# Side-chain changes in a minibinder against Citrobacter TorD

A phenylalanine on a helix near the C-terminus of the target, the Citrobacter chaperone TorD, lay against a cluster of aromatic rings from an 81-residue, three-helix minibinder. All structures and outcomes described here were predicted by computation, and binding was never measured.

Target sequence: MLNVFERSLGRVLRRDSRQLELAADFASLFLLAPPASVSPYAGHYPHTTAAEERLQMNVLLVEQGLAARENEPSDHIAVQLALMARMVAKEEKFSAQYYFLHHHILCWAPLFRDACLVRDNEGFYPQAVNLIVRFMQEDEQYLESLLMDDFYFSSQR

Starting binder: DFELFALFAFFAYFARVSPNLTPEEVEEMKELKERMEELKEEAEEKIEETEDEDEKELLEAILEVVEMIIANLERKIEKAE

Backbone model:
């Protein structure tokens, strides 16, 4: 997982025009008009709308003492990741962490990752997205195992 | 740079410790840490060589990501040992 990303970082460091090439790659992947670009916003994917997801995200951010900033709608993957990181750091209940990861991120992020990889499976940004989504899928399995153990223990009492 | 912000947020999240690391996984993390330390040195050299302020800013952001990965790997290795 990180090994592939380490190679991607190495390729970026060894290029002569890295700032310009990364800016061009970012624009090609995320900023062109749809369907040429890939949306990094949860509300652009099935099972919700932008309005509904942003409303729920805004409530959750306030509960964690955070706020949406800088003209970035709160259903952007980066905002969701920041909220997840906050919940982990605050040691929120594993059930709350699982619920957020499962219902707000992993419902759409694998589709986002797959679309990025179709564009360029060797590029820096698609590989970064792939790393992030694979880690979240592994973490969901970890949280699920913790919740099953807790349920089993509680039911024996 | 917003796209690098997503990586910073992810590596803050990545700090979660997994309790099921195998000895093989620990060894892979040690090998990766060594390669990341080499990347750190490469980034530092390029920062000193670079005159363009925009390029330097990008390289410094990459260096921050590399340092976050190294710190996370060190922590995970220490807890598994």
């Amino acid at each position: 997982m990180l090994n592939v990303f380490e190679r991607s970082l190495g390729r970026v460091l060894r290029r002569d025009s890295r700032q310009l090439e990364l800016a061009a790659d970012f624009a090609s992947l995320f900023l062109l008009a749809p369907p040429a670009s890939v949306s990094p916003y949860a509300g652009h994917y099935p099972h919700t709308t932008a309005a509904e997801e942003r409303l729920q995200m805004n409530v959750l951010l306030v509960e964690q003492g955070l706020a949406a900033r800088e003209n970035e709608p709160s259903d952007h993957i980066a905002v969701q990741l920041a909220l997840m990181a906050r919940m982990v750091a605050k040691e929120e209940k594993f059930s709350a962490q699982y619920y957020f990861l499962h219902h707000h991120i992993l419902c759409w992020a694998p589709l986002f990752r797959d679309a990025c990889l179709v564009r360029d499976n060797e590029g820096f940004y698609p590989q970064a997205v792939n790393l992030i989504v694979r880690f979240m899928q592994e973490d969901e399995q970890y949280l699920e195992s913790l919740l099953m153990d807790d349920f089993y223990f509680s039911s024996q009492r | 740079d917003f796209e690098l912000f997503a990586l910073f947020a992810f590596f803050a999240y990545f700090a979660r410790v997994s309790p099921n690391l195998t000895p093989e996984e620990v060894e892979e993390m040690k090998e990766l840490k060594e390669r990341m330390e080499e990347l750190k040195e490469e980034a530092e050299e390029k920062i000193e060589e670079t005159e363009d302020e925009d390029e330097k800013e990008l390289l410094e952001a990459i260096l921050e990501v590399v340092e976050m990965i190294i710190a996370n790997l060190e922590r995970k290795i220490e807890k598994a040992e």

That phenylalanine, target Phe135, met Phe10, Tyr13 and Phe14 of binder helix 1. Helices 2 and 3 covered the target's N-terminal region, from Leu2 to Leu22. Each trial altered the running best, initially the starting binder, and was compared with it.

## Trial 1: Ala9Ile

Ala9Ile ranked worse and was dropped. In helix 1, binder Ala9 had rested against target Leu81 and Ala82. The variant could not be placed reliably on the target, so its contacts are unknown, but a branched side chain may have been too large for this close approach between helices.

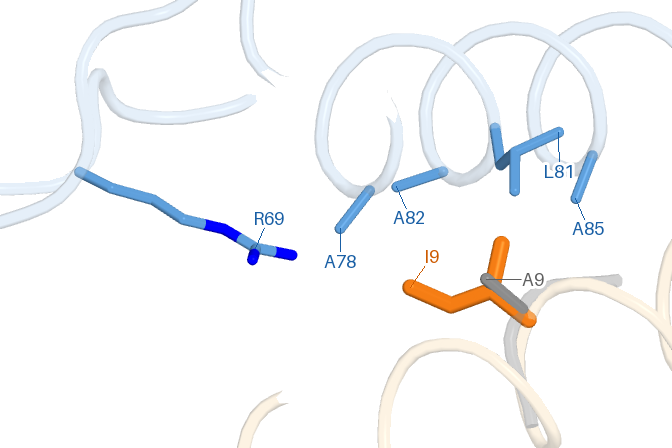
Ala9Ile is shown with the old side chain in gray, the new one in orange, and target Arg69, Ala78, Leu81, Ala82 and Ala85 in blue. Throughout, dashed lines are the polar contacts of just the one model drawn; the discussion ignores those that don't recur across predictions.

## Trial 2: Arg35Met

Arg35Met was expected to reduce affinity greatly and was rejected. Binder Arg35, in helix 2, had formed a hydrogen bond with target Asn3 and a salt bridge with target Glu6. Methionine can replace neither, which may explain why no dependable binding arrangement emerged.

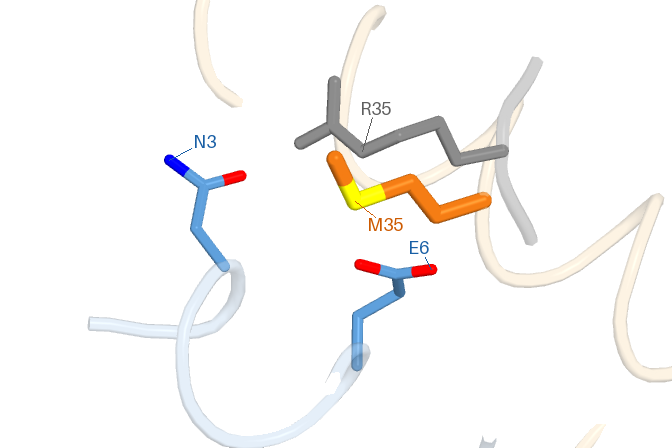
The Arg35Met variant is laid onto the earlier design's pose, beside target Asn3 and Glu6.

## Trial 3: Leu73Phe

Leu73Phe ranked worse, leaving the starting binder in place. Binder Leu73, in helix 3, had only grazed target Leu2, and the variant's position on the target was uncertain. So slight a contact does not explain the result.

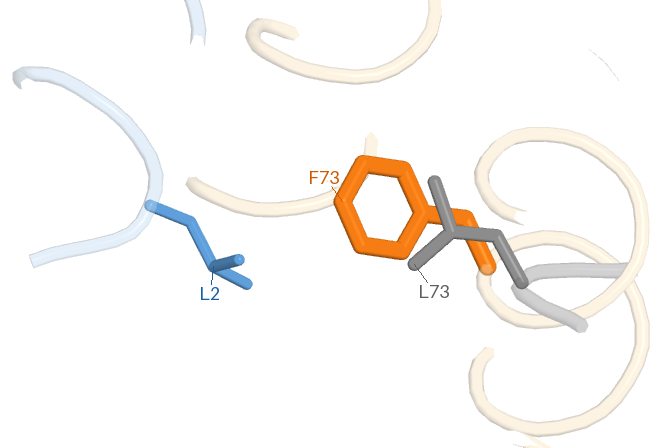
Leu73Phe is shown near target Leu2.

## Trial 4: Glu3Gln + Phe8His

Glu3Gln + Phe8His was expected to enhance affinity and became the running best. Near the binder's N-terminus, Gln3 stayed against target Phe26 and Tyr125 but lacked the glutamate's hydrogen bond to Tyr125. Position 8 in helix 1 had no consistent target contact with either side chain. These contacts do not account for the gain, and neither change can be credited alone.

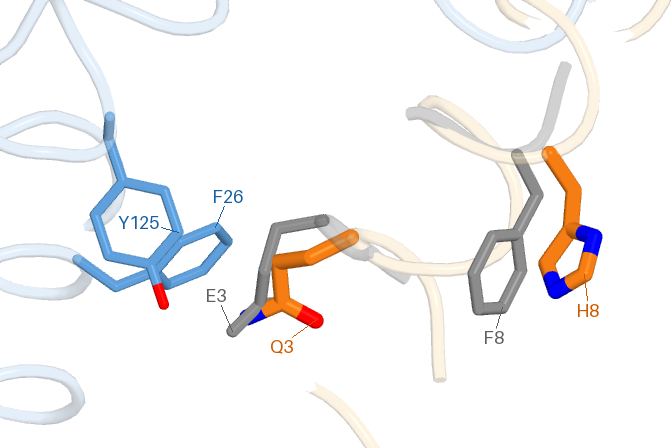
Glu3Gln + Phe8His is shown with target Phe26 and Tyr125.

## Trial 5: Phe14Leu

With Phe14Leu, the design ranked worse and was set aside. Binder Phe14 had spanned target Leu2 and Phe135, whereas leucine reached only Phe135. Binder Phe11 also lost Leu2, although binder Arg16 gained polar bonds to target Gln97 and Asp139. The larger ring probably served better to bridge the two target helices.

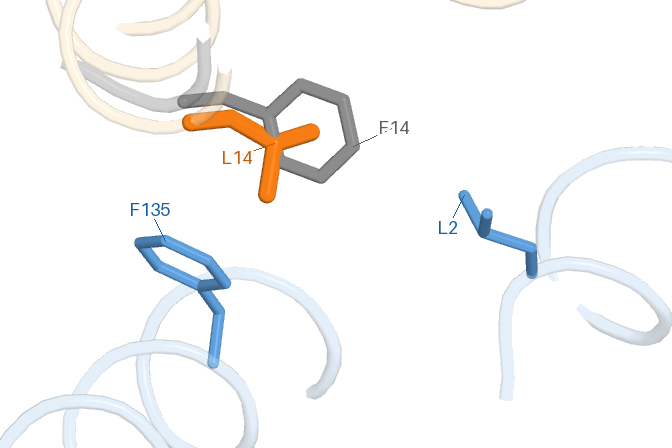
Phe14Leu is shown with target Leu2 and Phe135.

## Trial 6: Asp54Gly

Asp54Gly left predicted affinity essentially unchanged and was not adopted. Both residues at this helix 3 position merely brushed target Gln19, suggesting that the side chain contributed little. Packing around target Leu13 rearranged without an evident net effect.

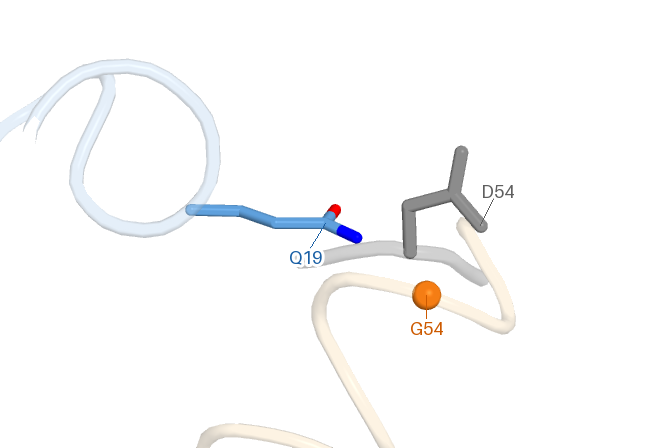
Asp54Gly is shown beside target Gln19.

## Trial 7: Tyr13His

Tyr13His was expected to reduce affinity, so tyrosine stayed. Binder Tyr13 had lain among target Met84, Ala85, Val88, Phe135 and Met136 while hydrogen-bonding to Asp139. Histidine still touched Phe135, Met136 and Asp139 but lost the rest, including that hydrogen bond. Binder Ala6 and Ala9 also parted from target Ala78 and Ala82, respectively. The smaller, more polar ring apparently underfilled the pocket, despite new polar bonds from binder Arg16.

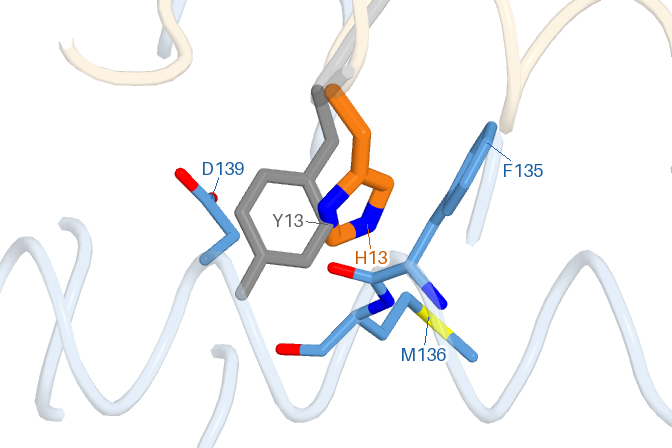
Tyr13His is shown with target Phe135, Met136 and Asp139, the old binder laid onto the new pose.

## Trial 8: Met36Phe + Lys46Leu

Met36Phe + Lys46Leu ranked better, and both helix 2 changes were carried forward. Binder Phe36 lay against target Glu6, as methionine had. Binder Leu46 kept the contact with target Leu13 while removing a positive charge from beside target Arg18. Elsewhere, binder Phe11 gained target Phe5, and binder Arg35 lost its hydrogen bond to target Asn3. Relief of charge repulsion and fuller nonpolar packing are both plausible causes, but the changes were not tested separately.

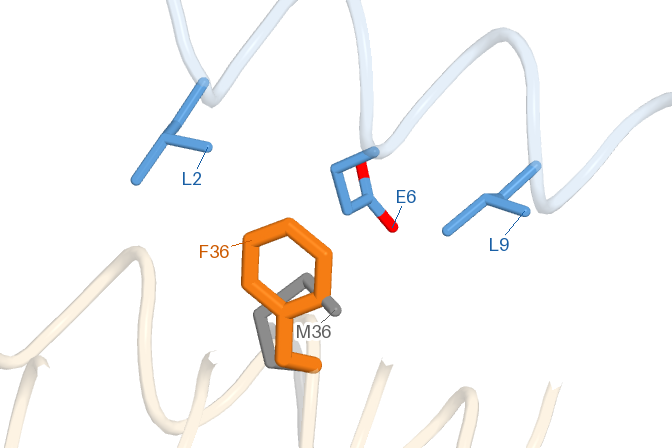
Met36Phe is shown with target Leu2, Glu6 and Leu9.

## Trial 9: Glu55Asp

Glu55Asp was expected to enhance affinity and was kept. In helix 3, binder Glu55 had formed a salt bridge with target Arg18 and a hydrogen bond to the backbone of target Gln19. Aspartate gave up Gln19 but preserved the salt bridge and settled against Arg18. The shorter acid may have held the charge pair with less flexibility to lose.

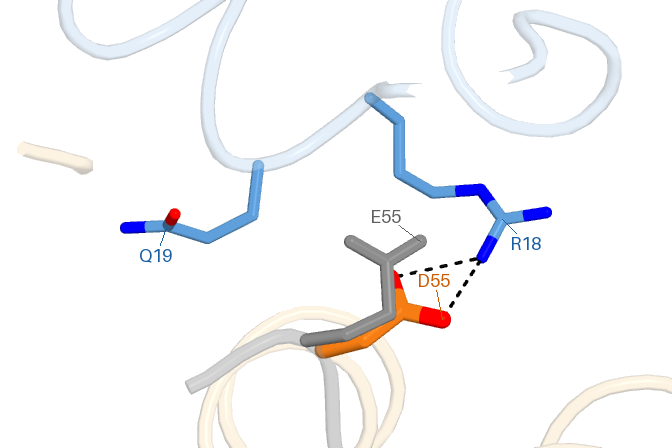
Glu55Asp is shown beside target Arg18 and Gln19.

## Trial 10: Phe10Tyr + Leu58Ile

Phe10Tyr + Leu58Ile ranked far worse and was discarded. Binder Phe10 had nestled among target Leu131, Ile132 and Phe135, but tyrosine made no lasting contact. In helix 3, Ile58 retained target Gln19 while losing the leucine's contacts with target Arg18 and Leu22. Burying a hydroxyl without a partner is costly and could have excluded tyrosine from this nonpolar pocket, although either change may have contributed.

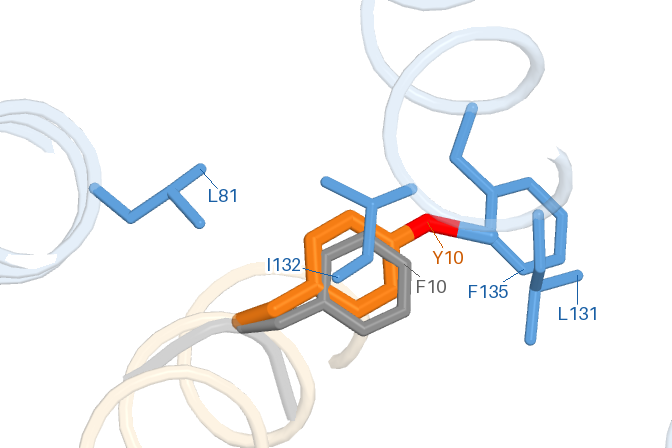
Phe10Tyr is shown with target Leu81, Leu131, Ile132 and Phe135.

## Trial 11: Phe36Ile + Ile62Leu

Phe36Ile + Ile62Leu was expected to reduce affinity sharply and was not retained. Binder Phe36 had by then reached target Leu2 as well as Glu6, whereas isoleucine touched only Glu6. In helix 3, Leu62 kept target Leu13 but lost Leu9, which binder Leu39 also released. Both replacements were hydrophobic, so shape probably mattered, though their separate effects are unknown.

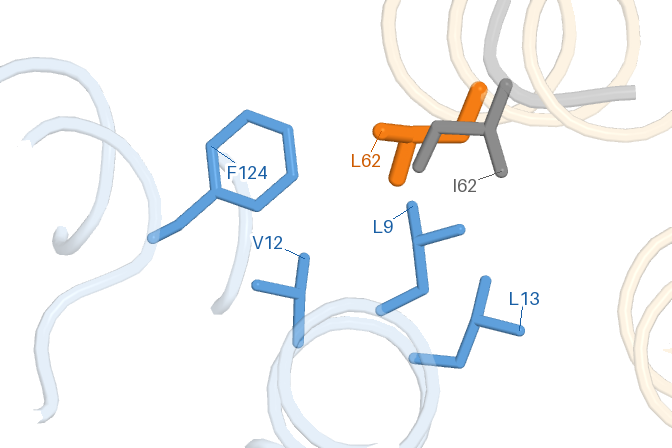
Ile62Leu is shown with target Leu9, Val12, Leu13 and Phe124.

## Trial 12: Phe5Glu

Phe5Glu ranked worse, and the running best stood. The ring of binder Phe5, in helix 1, had leaned on target Arg69, and glutamate formed a salt bridge there instead. An ion pair with this loop residue may not have repaid the lost packing and the cost of stripping water from the charges.

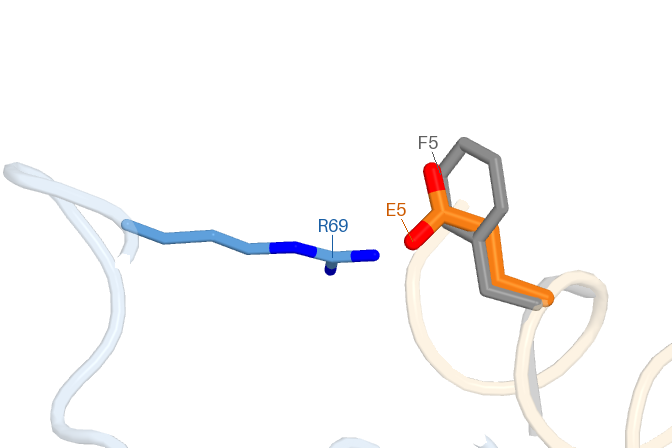
Phe5Glu is shown beside target Arg69.

## Trial 13: Phe11Tyr

Phe11Tyr ranked far worse and was dropped. Binder Phe11 had contacted target Leu2 and Phe5, whereas tyrosine found no stable partner. Neighboring binder residues Phe5, Ala6 and Ala9 also lost contacts, although binder Arg16 gained polar bonds. The hydroxyl was probably a poor match for this nonpolar patch and unsettled helix 1.

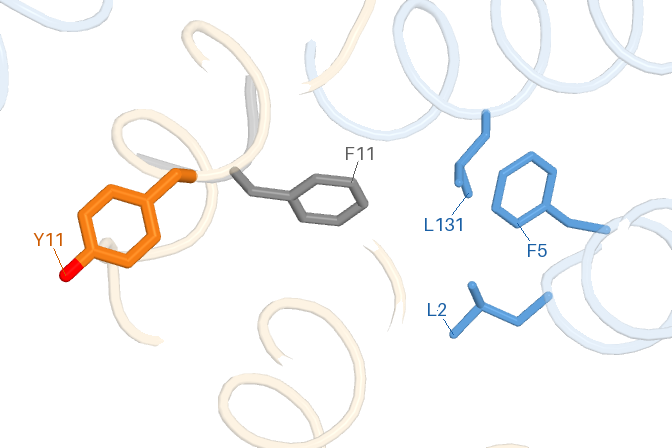
Phe11Tyr is shown with target Leu2, Phe5 and Leu131.

## Trial 14: Phe2Pro

Phe2Pro ranked better and entered the running best. Binder Phe2 no longer had a consistent target contact at this stage, and proline made none either. However, binder Leu4 and Leu7 now reached target Phe124. Proline restricts the backbone and may have helped indirectly by organizing the start of helix 1.

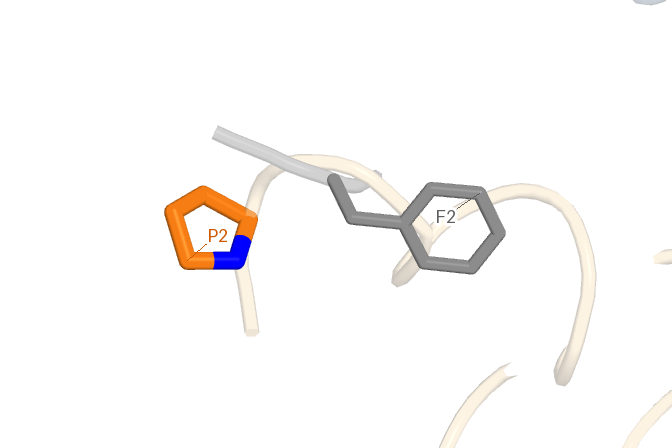
Phe2Pro is shown with the old binder laid onto the new pose and no target residue near enough to draw.

## Trial 15: Ala43Lys

Ala43Lys was expected to reduce affinity greatly and was rejected. Binder Ala43, in helix 2, had lightly touched target Leu13. Lysine hydrogen-bonded to that residue's backbone, but the binder shifted. Despite new contacts elsewhere, its Leu4, Leu7 and Phe10 lost target Phe124, Phe5 and Leu131, respectively. The long, charged side chain seemingly could not fit without disturbing helix 1.

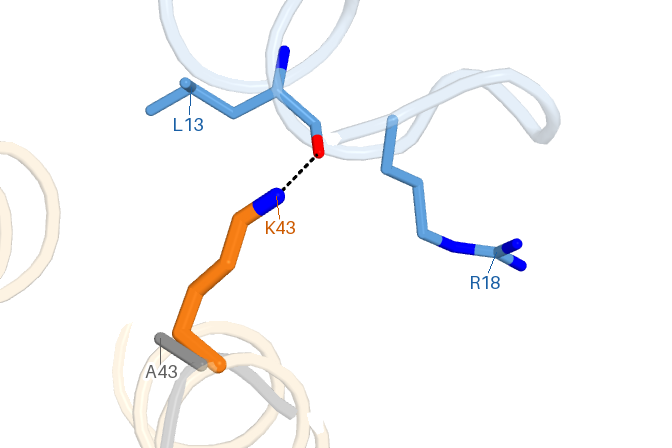
Ala43Lys is shown with target Leu13 and Arg18, the old binder laid onto the new pose.

## Trial 16: Ser18Arg

Ser18Arg was expected to enhance affinity and was carried forward. In the loop after helix 1, binder Ser18 had made no persistent target contact. Arginine formed a salt bridge with target Asp139 and lay against target Tyr142, while binder Leu7 gained target Ala128. Its length and charge probably let an unused position extend the interface.

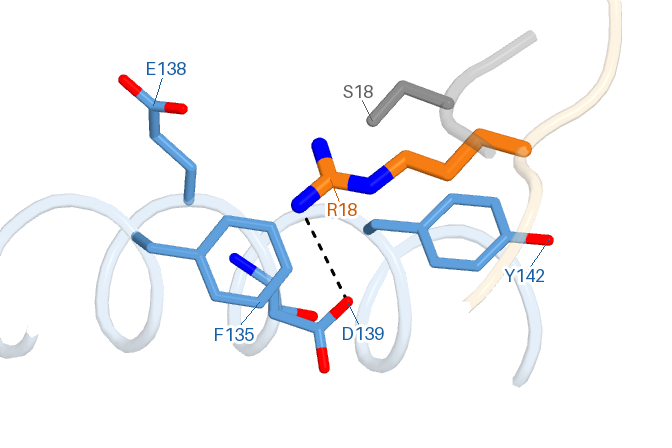
Ser18Arg is shown with target Phe135, Glu138, Asp139 and Tyr142.

## Trial 17: Leu32Phe + Leu46Thr

Leu32Phe + Leu46Thr ranked far worse, and neither helix 2 change was kept. Binder Phe32 touched target Leu2 and Asn3 as leucine had, but binder Phe11 and Phe14 both lost Leu2. Binder Thr46 only skimmed target Leu13 and Arg18, where leucine had packed. Crowding near Leu2, poorer coverage of Leu13, or both could have been responsible.

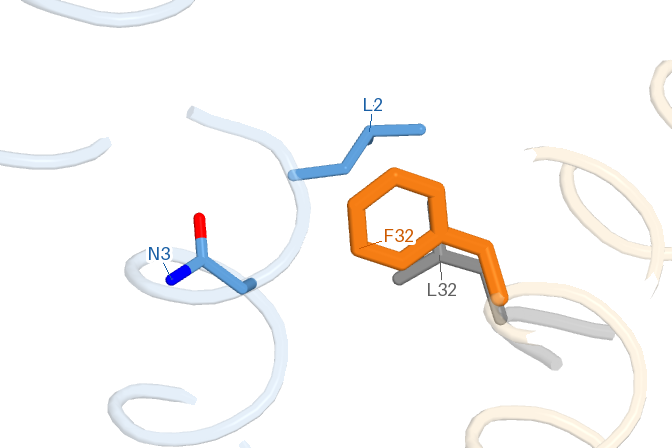
Leu32Phe is shown beside target Leu2 and Asn3.

## The resulting design

The best design came from trial 16 and carried Phe2Pro + Glu3Gln + Phe8His + Ser18Arg + Met36Phe + Lys46Leu + Glu55Asp. It ranked far better than the start, and its interface was predicted with confidence.

Final binder: DPQLFALHAFFAYFARVRPNLTPEEVEEMKELKERFEELKEEAEELIEETEDEDDKELLEAILEVVEMIIANLERKIEKAE

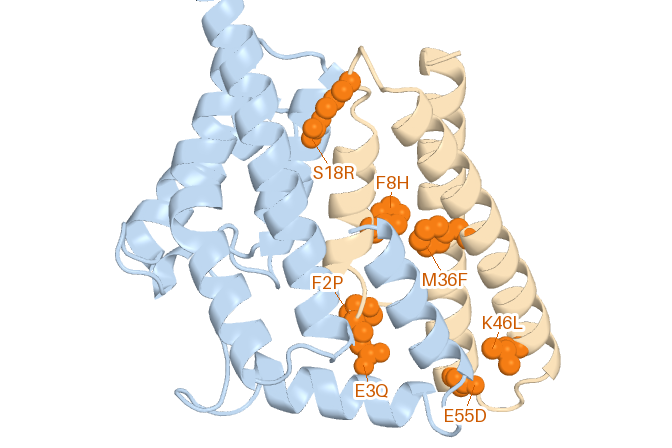
The whole final complex is shown with the target in pale blue, the binder in pale orange, and side chains that differ from the start as orange spheres.

## What the predictions favored

The predictions favored an aromatic face on binder helix 1: phenylalanine at 10, 11 and 14 over the nonpolar surface around target Leu2, Phe5 and Phe135, and tyrosine at 13 reaching target Asp139. A ring was preferred to an acid at binder position 5, and alanine to the larger residues tried at 9 and 43. Binder Leu32, Phe36, Leu46, Leu58 and Ile62 supplied hydrophobic cover for the target's N-terminal region, although these positions were tested only in pairs.

Around that core, the favored charges complemented the target: binder Arg35 near target Glu6, binder Asp55 against target Arg18, and binder Arg18 against target Asp139. Proline was preferred at binder position 2.

The predictions argued against adding hydroxyls to the core phenylalanines, shrinking the interface rings, or adding bulk at binder positions 9, 43 and 73. A new salt bridge was favored where it extended the interface, but not where it replaced a packed ring.